# Notebook: Nanobody Mutations Against a YbjN Domain-Containing Protein

## The target and its site

The target was a YbjN domain-containing protein from an Anaerolineae bacterium; the sequence used may be only one domain of it. The binder was a nanobody, a single antibody domain that reaches its target mainly through three variable loops, CDR1 to CDR3. All poses and outcomes here came from a structure prediction model; no assay measured any binding.

Target sequence: MSNIQSMLTYFLERYDVQYEAKDFGILIPFAGEEAYDDYIIIIQLEEPWLRFYIPAIAPRPDATRCLQLMQVQDRLRGARLIVDNSGIGLVYELYVKAGLAYEQFEAALDTLTGTVSLLLPYLFSPAAQVIGAEYVG

Starting nanobody: QVQLAETGGGLVQPGGARTLSCAASESISRFLGVGWYRQAPGKPRELVAEIYSNGYTLYGDSLKGRFTISRDNAANTVNLQMNNLAPEDTALYYCNALLSDGGRYYSYWGQGTQVTVSS

Backbone model:
Amino acid sequence: MSNIQSMLTYFLERYDVQYEAKDFGILIPFAGEEAYDDYIIIIQLEEPWLRFYIPAIAPRPDATRCLQLMQVQDRLRGARLIVDNSGIGLVYELYVKAGLAYEQFEAALDTLTGTVSLLLPYLFSPAAQVIGAEYVG
Amino acid sequence: QVQLAETGGGLVQPGGARTLSCAASESISRFLGVGWYRQAPGKPRELVAEIYSNGYTLYGDSLKGRFTISRDNAANTVNLQMNNLAPEDTALYYCNALLSDGGRYYSYWGQGTQVTVSS
């Protein structure tokens, strides 16, 4: 177990974060709210990067929707939207060659979950065409 | 208490195919994730495939694209289609489901179904 993997496990246990250790990494389930479903965060160590990934937060977009998503990227802090075969996902990556502090781990989770809370209602709404503007639902 | 029941195991010839089914005592739409795991004698249990409520799927590294996991909402099952089976696929196959209870998530396991690929 690498030093980073040991620190990650320590933070999860110390702060009572529910998780499952998988072959592919760490899986953290998160409860949704009224506007969106439960989701998972997958954490994978690909040294020197620690990758936090929320797969498939919204269905796979068409080309027009992809352009809109590229315009949204500039408004995000730390997290980024991706499109893959599973749909639209969110990624947050930490460079951990110098180690992993709890504040970095906490910020990654807070940023991802905050971004989900902000974006998911708009991404699933049939009328949601503008992010960061008036809610349309 | 969630109950999971695996079916579809048995003896299979090399190169053969088989579909495993996991039936649940609750609607599978309530599960955040449902997965198939396997354990060969003397080896640790390993991931075969998982499918999550949002449709995302994960597969174990050793499967080389031979296995497919899917949901069947009408039958209320999660199915594992296994193709081109080999003796190394011989194992006890378990269904696992992840479900919220009291604000926390819990894993539930089935009893397992044996798949034996003859040498």
């Amino acid at each position: 177990m690498s030093n980073i993997q040991s620190m990650l496990t320590y933070f999860l246990e110390r702060y009572d974060v529910q998780y499952e250790a998988k072959d592919f990494g760490i899986l953290i389930p998160f409860a949704g709210e009224e506007a969106y479903d439960d989701y998972i965060i997958i954490i994978q160590l690909e040294e020197p990067w620690l990758r936090f990934y929320i797969p498939a937060i919204a269905p796979r977009p068409d080309a027009t929707r992809c352009l809109q998503l590229m315009q949204v990227q500039d408004r995000l802090r730390g997290a980024r939207l991706i499109v893959d075969n599973s749909g639209i996902g969110l990624v947050y990556e930490l460079y951990v060659k110098a180690g992993l502090a709890y504040e970095q781990f906490e910020a990654a989770l807070d940023t991802l979950t905050g971004t989900v809370s902000l974006l998911l209602p708009y991404l699933f709404s049939p009328a949601a065409q503008v992010i960061g503007a008036e809610y349309v639902g | 208490q969630v109950q999971l029941a695996e079916t579809g195991g048995g003896l299979v010839q090399p190169g053969g195919a088989r579909t495993l089914s996991c039936a649940a005592s609750e609607s599978i739409s309530r599960f955040l994730g449902v997965g198939w795991y396997r354990q060969a004698p003397g080896k640790p249990r390993e991931l075969v495939a998982e499918i999550y409520s949002n449709g995302y799927t994960l597969y174990g590294d050793s499967l080389k694209g031979r296995f497919t996991i899917s949901r069947d909402n009408a039958a209320n099952t999660v199915n594992l289609q296994m193709n081109n089976l080999a003796p190394e696929d011989t194992a006890l196959y378990y269904c696992n489901a992840l479900l919220s209870d009291g604000g926390r998530y819990y894993s539930y396991w089935g009893q397992g179904t044996q798949v034996t690929v003859s040498s």

Residues were numbered sequentially along each chain, so the nanobody numbers do not follow a standard antibody scheme.

The modelled site on the target mixed strands and loops. Its greasy part included L27, P29, F30, I40 and I42, with F24 in a nearby loop. Around these sat charged residues: acidic D16, E20, D23 and D38, and basic K22. A binder therefore had to offer both nonpolar surface and well-placed polar or charged groups.

In the starting pose, binder L32 in CDR1 rested against target P29, D38, Y39 and I40. In CDR2, E50 formed a salt bridge with K22, Y52 covered L27 and I40, N54 hydrogen-bonded to the backbone of P55 and A56, Y56 lay against I42, P55 and S86, and L58 met F24. In CDR3, R104 paired with D16, while Y105 touched P29, F30 and D38 and hydrogen-bonded to D38 and, through its own backbone, to Q18. Two framework residues also took part: Y37 hydrogen-bonded to K22, and L47 packed against F24 while its backbone hydrogen-bonded to D23.

## Y106→N

This mutation replaced a large aromatic residue in CDR3 with a small polar one. The mutant performed on a par with the starting design in silico, and the running best stayed as it was. Y106 had only grazed target Q18, and N106 did the same. With so little contact at stake, the side chain's identity probably mattered little here.

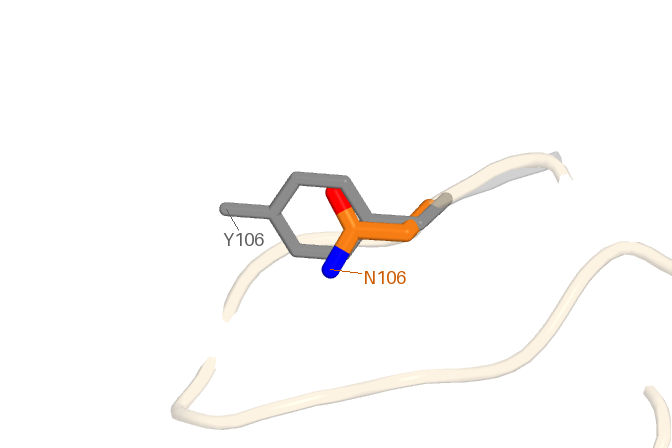
Close-up of Y106→N, with the old side chain in gray and the new one in orange; target residues are blue in these close-ups, but none is near enough to be drawn here. Here and below, any dashes link polar atoms that lie close in one sampled model; a bond that most other predictions lack is treated as absent in the text.

## S53→Y + S107→Q

Two serines were enlarged together, S53 in CDR2 to tyrosine and S107 in CDR3 to glutamine. The double mutant underperformed by a wide margin in silico and was not kept. Before the change, S53 made slight contact with target D38, and S107 with E20. Afterwards the model could no longer place the binder reliably. Added bulk may have been hard to fit at one or both positions, but the pair did not show which mutation was responsible.

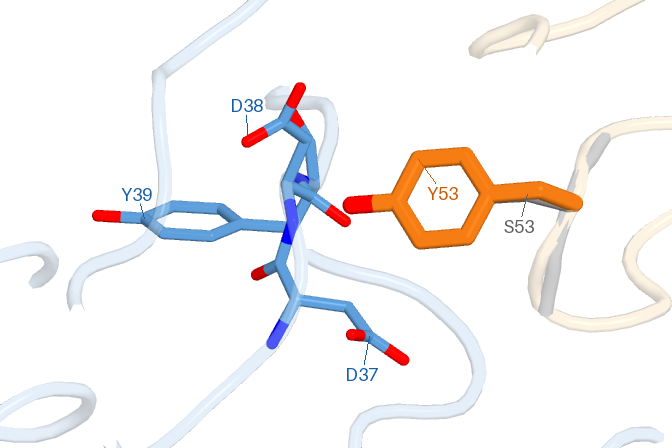
Close-up of S53→Y, laid onto the earlier design's pose, with target residues D37, D38 and Y39.

## N54→F

Here a polar CDR2 side chain gave way to a nonpolar aromatic one. The mutation was computed to be strongly unfavorable, so N54 remained. The N54 side chain had hydrogen-bonded to the backbone of target P55 and A56. Phenylalanine's side chain cannot form such bonds, which plausibly contributed to the loss of a dependable pose.

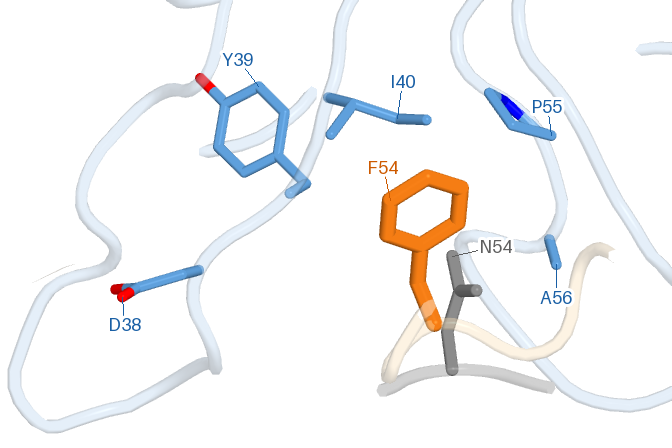
Close-up of N54→F, laid onto the earlier design's pose, with target residues D38, Y39, I40, P55 and A56.

## L58→I + R104→Y

This mutant combined a subtle change of shape in CDR2 with the removal of a positive charge in CDR3. It fell far behind the running best in silico, and neither mutation was carried forward. L58 had packed against target F24, and R104 had formed a salt bridge with D16. Tyrosine carries no positive charge to offer D16, a likely cost, but the share owed to each mutation remained unknown.

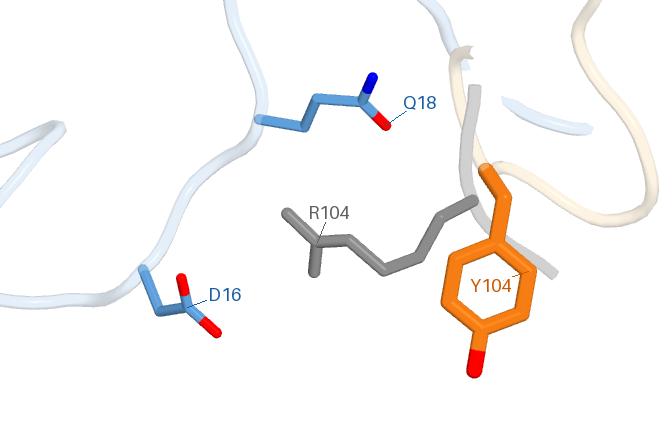
Close-up of R104→Y, laid onto the earlier design's pose, with target residues D16 and Q18.

## L32→A

The CDR1 leucine was cut back to alanine. The mutant greatly underperformed the running best in silico, and the leucine was retained. L32 had been in contact with target P29, D38, Y39 and I40. Alanine has much less nonpolar surface to set against them, a reasonable explanation for a binding mode that the model no longer held with confidence.

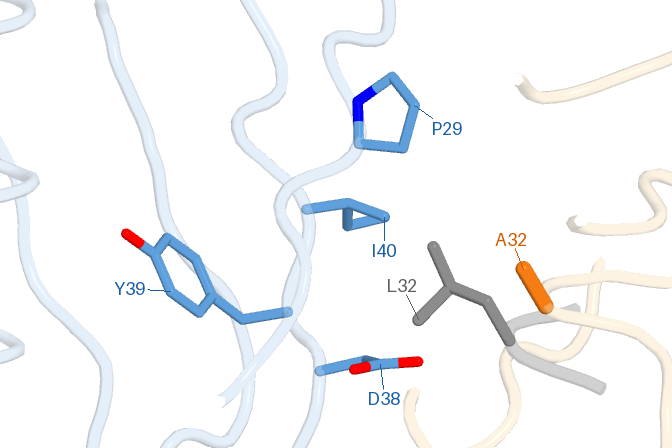
Close-up of L32→A, with target residues P29, D38, Y39 and I40.

## Y105→K

A CDR3 tyrosine was exchanged for a flexible, positively charged lysine. This was computed to be highly unfavorable, and the running best was unchanged. Y105 had packed against target P29, F30 and D38, besides hydrogen-bonding to D38 and, from its backbone, to Q18. Lysine could in principle have suited acidic D38, yet no trustworthy interface emerged. The missing aromatic ring, which had faced P29 and F30, was probably the greater loss.

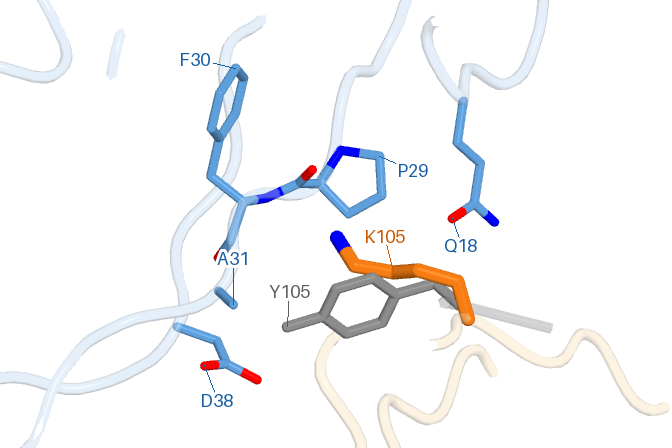
Close-up of Y105→K, laid onto the earlier design's pose, with target residues Q18, P29, F30, A31 and D38.

## S100→K

Another lysine was introduced in CDR3, this time in place of a small serine. The mutant outperformed the running best in silico and replaced it, so K100 was carried forward. S100 had made no steady contact with the target, whereas K100 formed a salt bridge with D38. The likely benefit was a new pairing of opposite charges, gained without giving up an existing contact at that position.

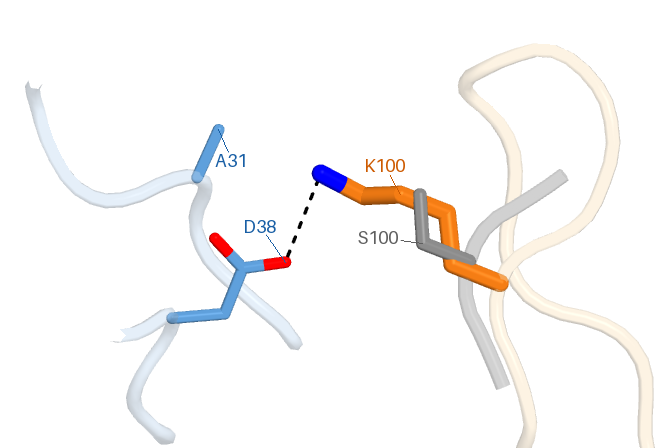
Close-up of S100→K, with target residues A31 and D38.

## L32→W

Tested with K100 in place, this mutation put the largest aromatic side chain at the CDR1 position. It underperformed severely in silico and was dropped. L32 still touched P29, D38, Y39 and I40 in the running best, but the tryptophan mutant gave no pose worth relying on. Alanine had been too small, perhaps, and tryptophan may have been too large for the same space.

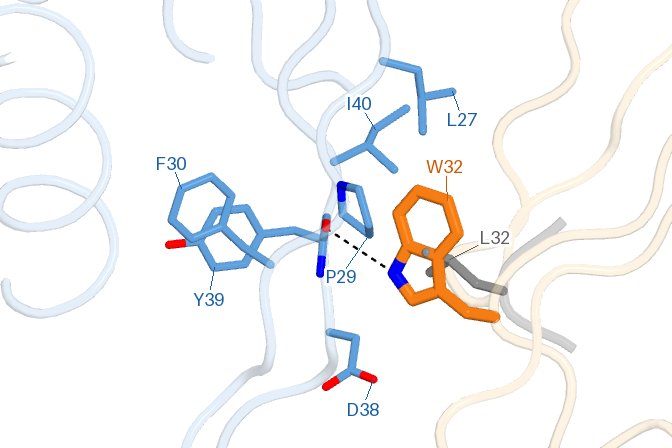
Close-up of L32→W, with target residues L27, P29, F30, D38, Y39 and I40.

## Y52→H

A CDR2 tyrosine became histidine, a smaller and more polar ring. The mutant was computed to be favorable and became the running best, now carrying K100 and H52. At the mutated position, contact actually shrank: Y52 had covered target L27 and I40, while H52 kept only I40.

Changes appeared elsewhere. Y37 packed against K22, E50 against F24, and N96 gained a hydrogen bond to K22; N54 lost its packing on A56, and R104 lost its salt bridge with D16. The smaller side chain may have allowed this resettling, though the contacts alone did not prove that it caused the gain.

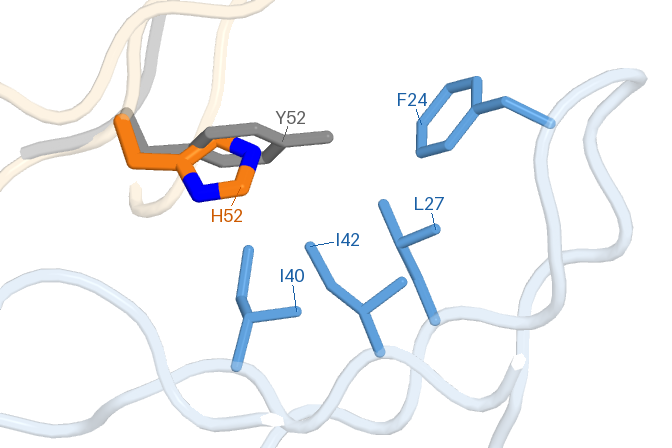
Close-up of Y52→H, with target residues F24, L27, I40 and I42.

## L32→F

Phenylalanine, intermediate in size between leucine and tryptophan, was placed at the CDR1 position. In silico the mutant was far worse than the running best, and L32 stayed. The leucine's neighbors were again P29, D38, Y39 and I40. Phenylalanine is nonpolar too, so greasiness alone evidently did not satisfy the model; the side chain's size and shape seemed to matter as well.

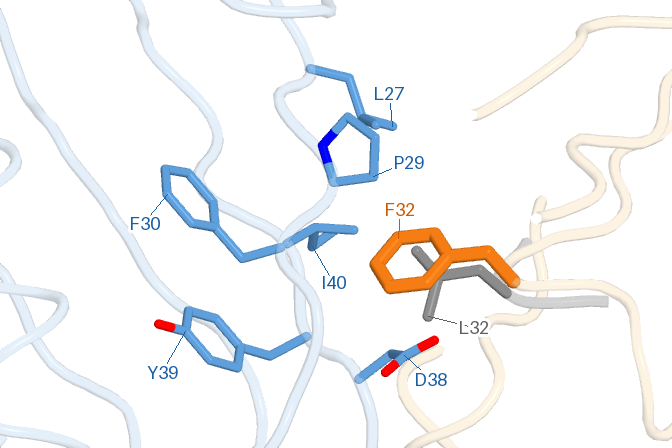
Close-up of L32→F, with target residues L27, P29, F30, D38, Y39 and I40.

## L58→K + L98→V

This pair placed a charge in CDR2 and trimmed a nonpolar side chain in CDR3. The double mutant underperformed heavily in silico, and both leucines were kept. L58 had packed against target F24 and L98 against P29. Lysine's charge was a poor match for the nonpolar ring of F24, while valine offered slightly less bulk to P29. The first change looked the harsher, but the two were not separated.

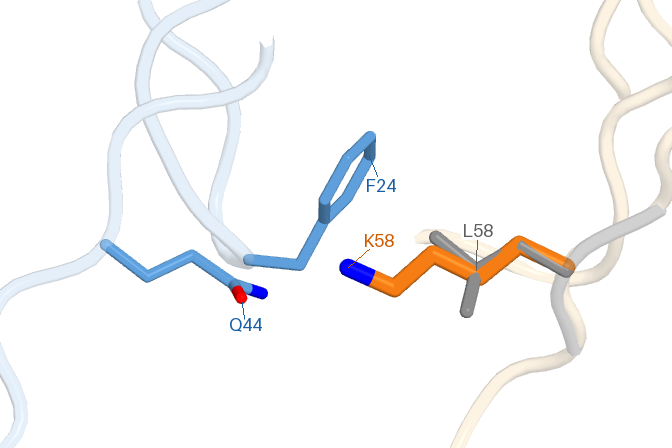
Close-up of L58→K, laid onto the earlier design's pose, with target residues F24 and Q44.

## N54→S + R104→Y

N54 was shortened to serine while R104 was again changed to tyrosine. The result was computed to be very unfavorable, and the running best did not move. N54 had bonded to the backbone of P55 and A56; R104, no longer paired with D16, had packed against Q18. Serine can still hydrogen-bond but is shorter than asparagine, so it may not have reached as well. Either mutation, or both, could have been at fault.

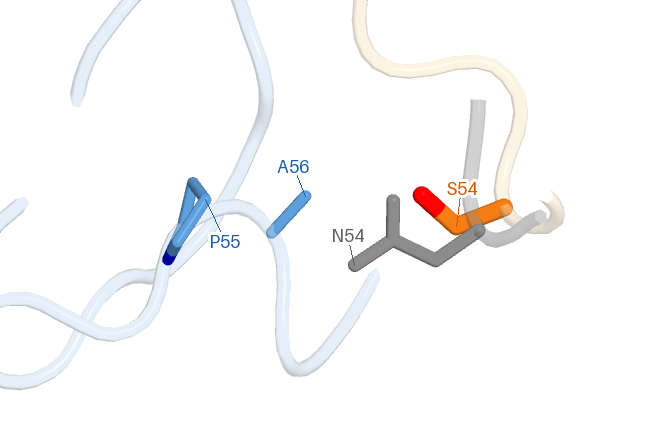
Close-up of N54→S, laid onto the earlier design's pose, with target residues P55 and A56.

## L98→I + S107→F

Two CDR3 positions changed together: one leucine to its isomer isoleucine, and one small serine to phenylalanine. The double mutant outperformed the running best in silico, and both mutations were carried forward. I98 kept the packing on target P29 that L98 had made. At 107, contact grew from E20 alone to Y19, E20 and P29.

Elsewhere, Y37 packed against F24, N96 hydrogen-bonded to E20, and Y105 packed against F30. The larger aromatic surface of F107 was a plausible source of the gain, but the mutations were not tested apart.

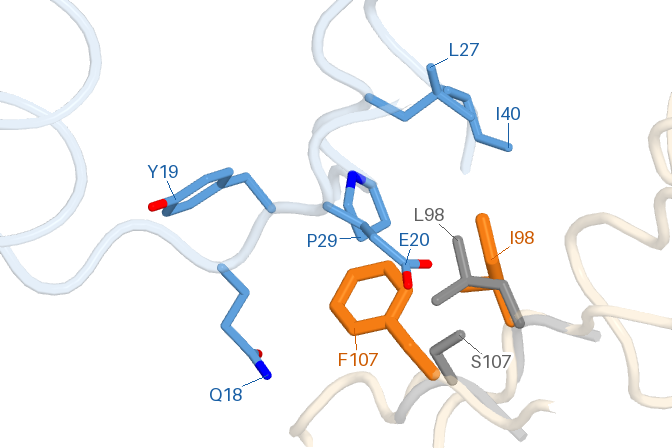
Close-up of S107→F and L98→I, with target residues Q18, Y19, E20, L27, P29 and I40.

## F107→L

The newly placed phenylalanine was exchanged for leucine, which is nonpolar but not aromatic. This mutant trailed far behind the running best in silico, so F107 remained. F107 had packed against target Y19, E20 and P29, and with leucine the model lost confidence in the interface. Since this mutation was made alone, it suggested that the aromatic ring, or its extra size, was important in this setting.

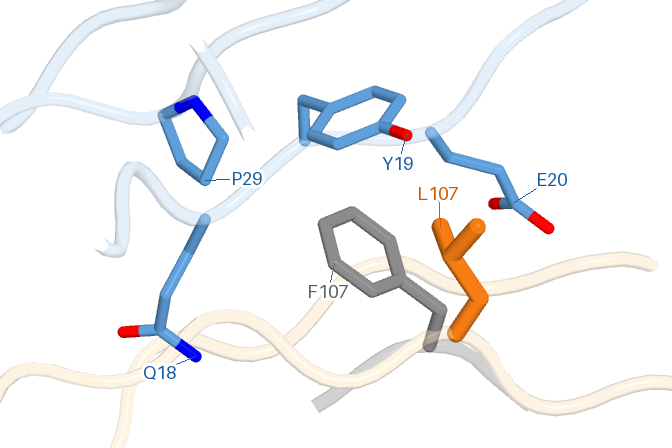
Close-up of F107→L, laid onto the earlier design's pose, with target residues Q18, Y19, E20 and P29.

## Y56→F + F107→Q

One mutation removed a hydroxyl group in CDR2, and the other swapped an aromatic ring for a polar chain in CDR3. Together they were computed to be markedly unfavorable, and neither was adopted. Y56 had rested against target P55 and S86, and F107 against Y19, E20 and P29. Glutamine lacks the nonpolar ring that F107 supplied, in keeping with the leucine result. Whether Y56→F also did harm could not be told.

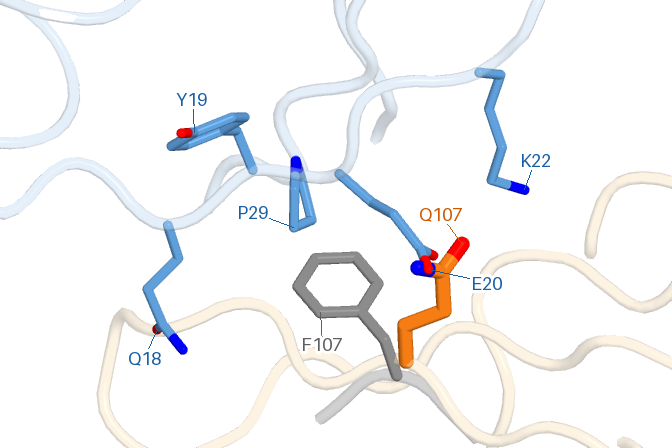
Close-up of F107→Q, laid onto the earlier design's pose, with target residues Q18, Y19, E20, K22 and P29.

## L58→F

This single mutation set a larger aromatic side chain opposite target F24. It underperformed by a large margin in silico, leaving L58 in the running best. Leucine had packed against F24, and an aromatic replacement might have been expected to do likewise, yet no credible pose was returned. Phenylalanine's greater bulk may have been the difficulty.

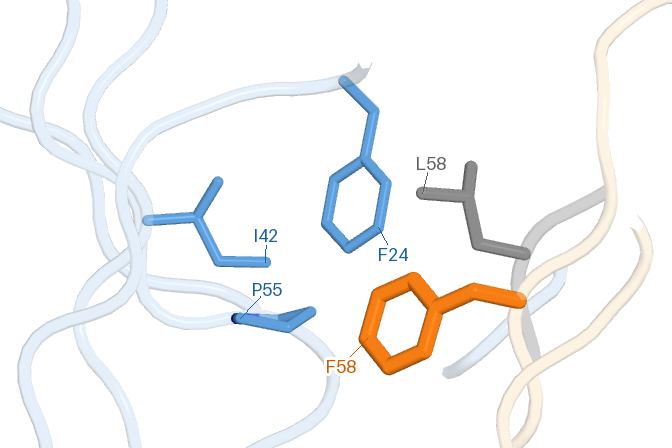
Close-up of L58→F, with target residues F24, I42 and P55.

## Y105→F

The CDR3 tyrosine lost only its hydroxyl group. The mutant matched the running best in silico, without a gain that would justify replacing it, so Y105 was retained. Y105's side chain had hydrogen-bonded to D38 and to the backbone of A31. F105 gave up those bonds but packed against both residues, and it kept contact with Q18, P29 and F30 as well as the backbone hydrogen bond to Q18. The ring seemed to matter more than the hydroxyl, consistent with the poor lysine result.

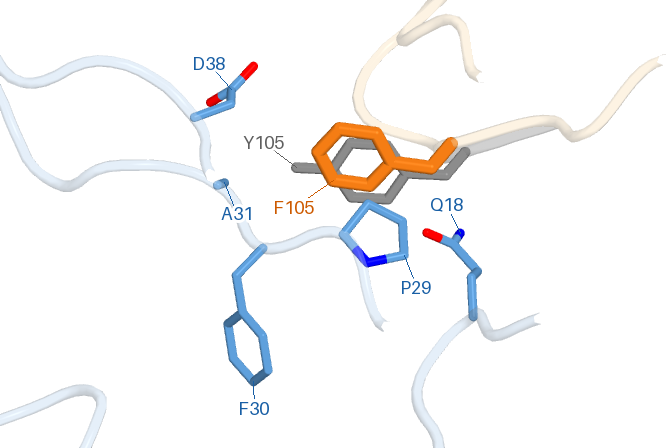
Close-up of Y105→F, with target residues Q18, P29, F30, A31 and D38.

## L58→F + R104→N

Phenylalanine at 58 was combined with an uncharged, shorter residue at 104. The double mutant was again far inferior in silico, and the running best was left intact. L58 had packed against F24, and R104 against Q18. Because L58→F had already failed alone, it could account for this outcome; any added effect of R104→N stayed hidden.

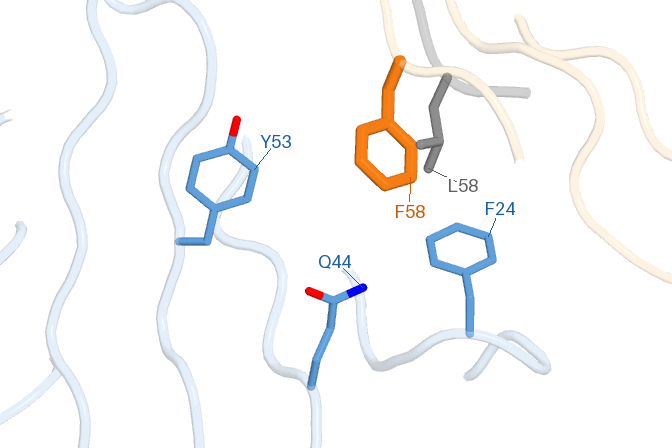
Close-up of L58→F from the double mutant, with target residues F24, Q44 and Y53.

## The final design

The overall best was the mutant carrying H52, I98, K100 and F107. It far outperformed the starting design in silico, and the model was confident in its predicted interface.

Final nanobody: QVQLAETGGGLVQPGGARTLSCAASESISRFLGVGWYRQAPGKPRELVAEIHSNGYTLYGDSLKGRFTISRDNAANTVNLQMNNLAPEDTALYYCNAILKDGGRYYFYWGQGTQVTVSS

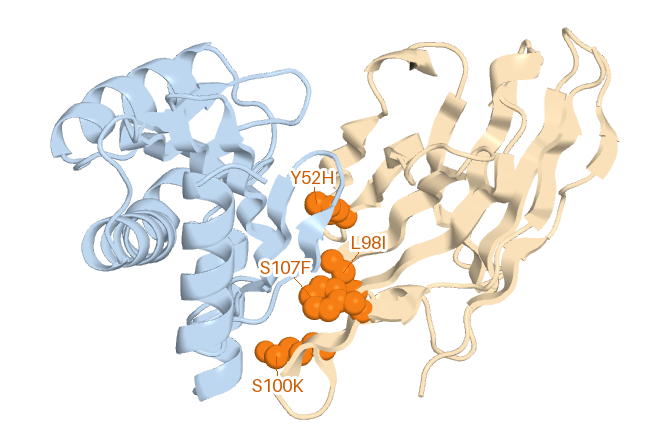
The whole final complex, with the target in pale blue, the binder in pale orange, and the side chains that differ from the start shown as orange spheres.

## What this target wants from a binder

The predictions favored a leucine at binder position 32, set against target P29, D38, Y39 and I40: alanine, phenylalanine and tryptophan each failed alone. They also favored leucine at 58, facing F24. Phenylalanine failed there by itself, while isoleucine and lysine failed only in company with other mutations.

In CDR3, position 105 called for an aromatic ring near P29 and F30; tyrosine and phenylalanine served equally, but lysine did not. Position 107 favored phenylalanine against Y19, E20 and P29, with leucine a poor substitute. Position 98 suited a nonpolar side chain against P29, though the merits of isoleucine over leucine were never isolated.

Polar chemistry paid where it had a partner. K100 was favored opposite acidic D38, and N54 opposite the backbone of P55 and A56, where phenylalanine failed. At 52, histidine was preferred to tyrosine despite touching less. E50, paired with K22, looked useful but was never varied, and the need for arginine at 104 stayed unsettled because its mutations always came with others.

The changes to avoid, then, were resizing the leucines at 32 and 58, removing the ring at 105 or 107, and replacing N54 with a nonpolar side chain. Position 106, barely in contact, appeared tolerant of change.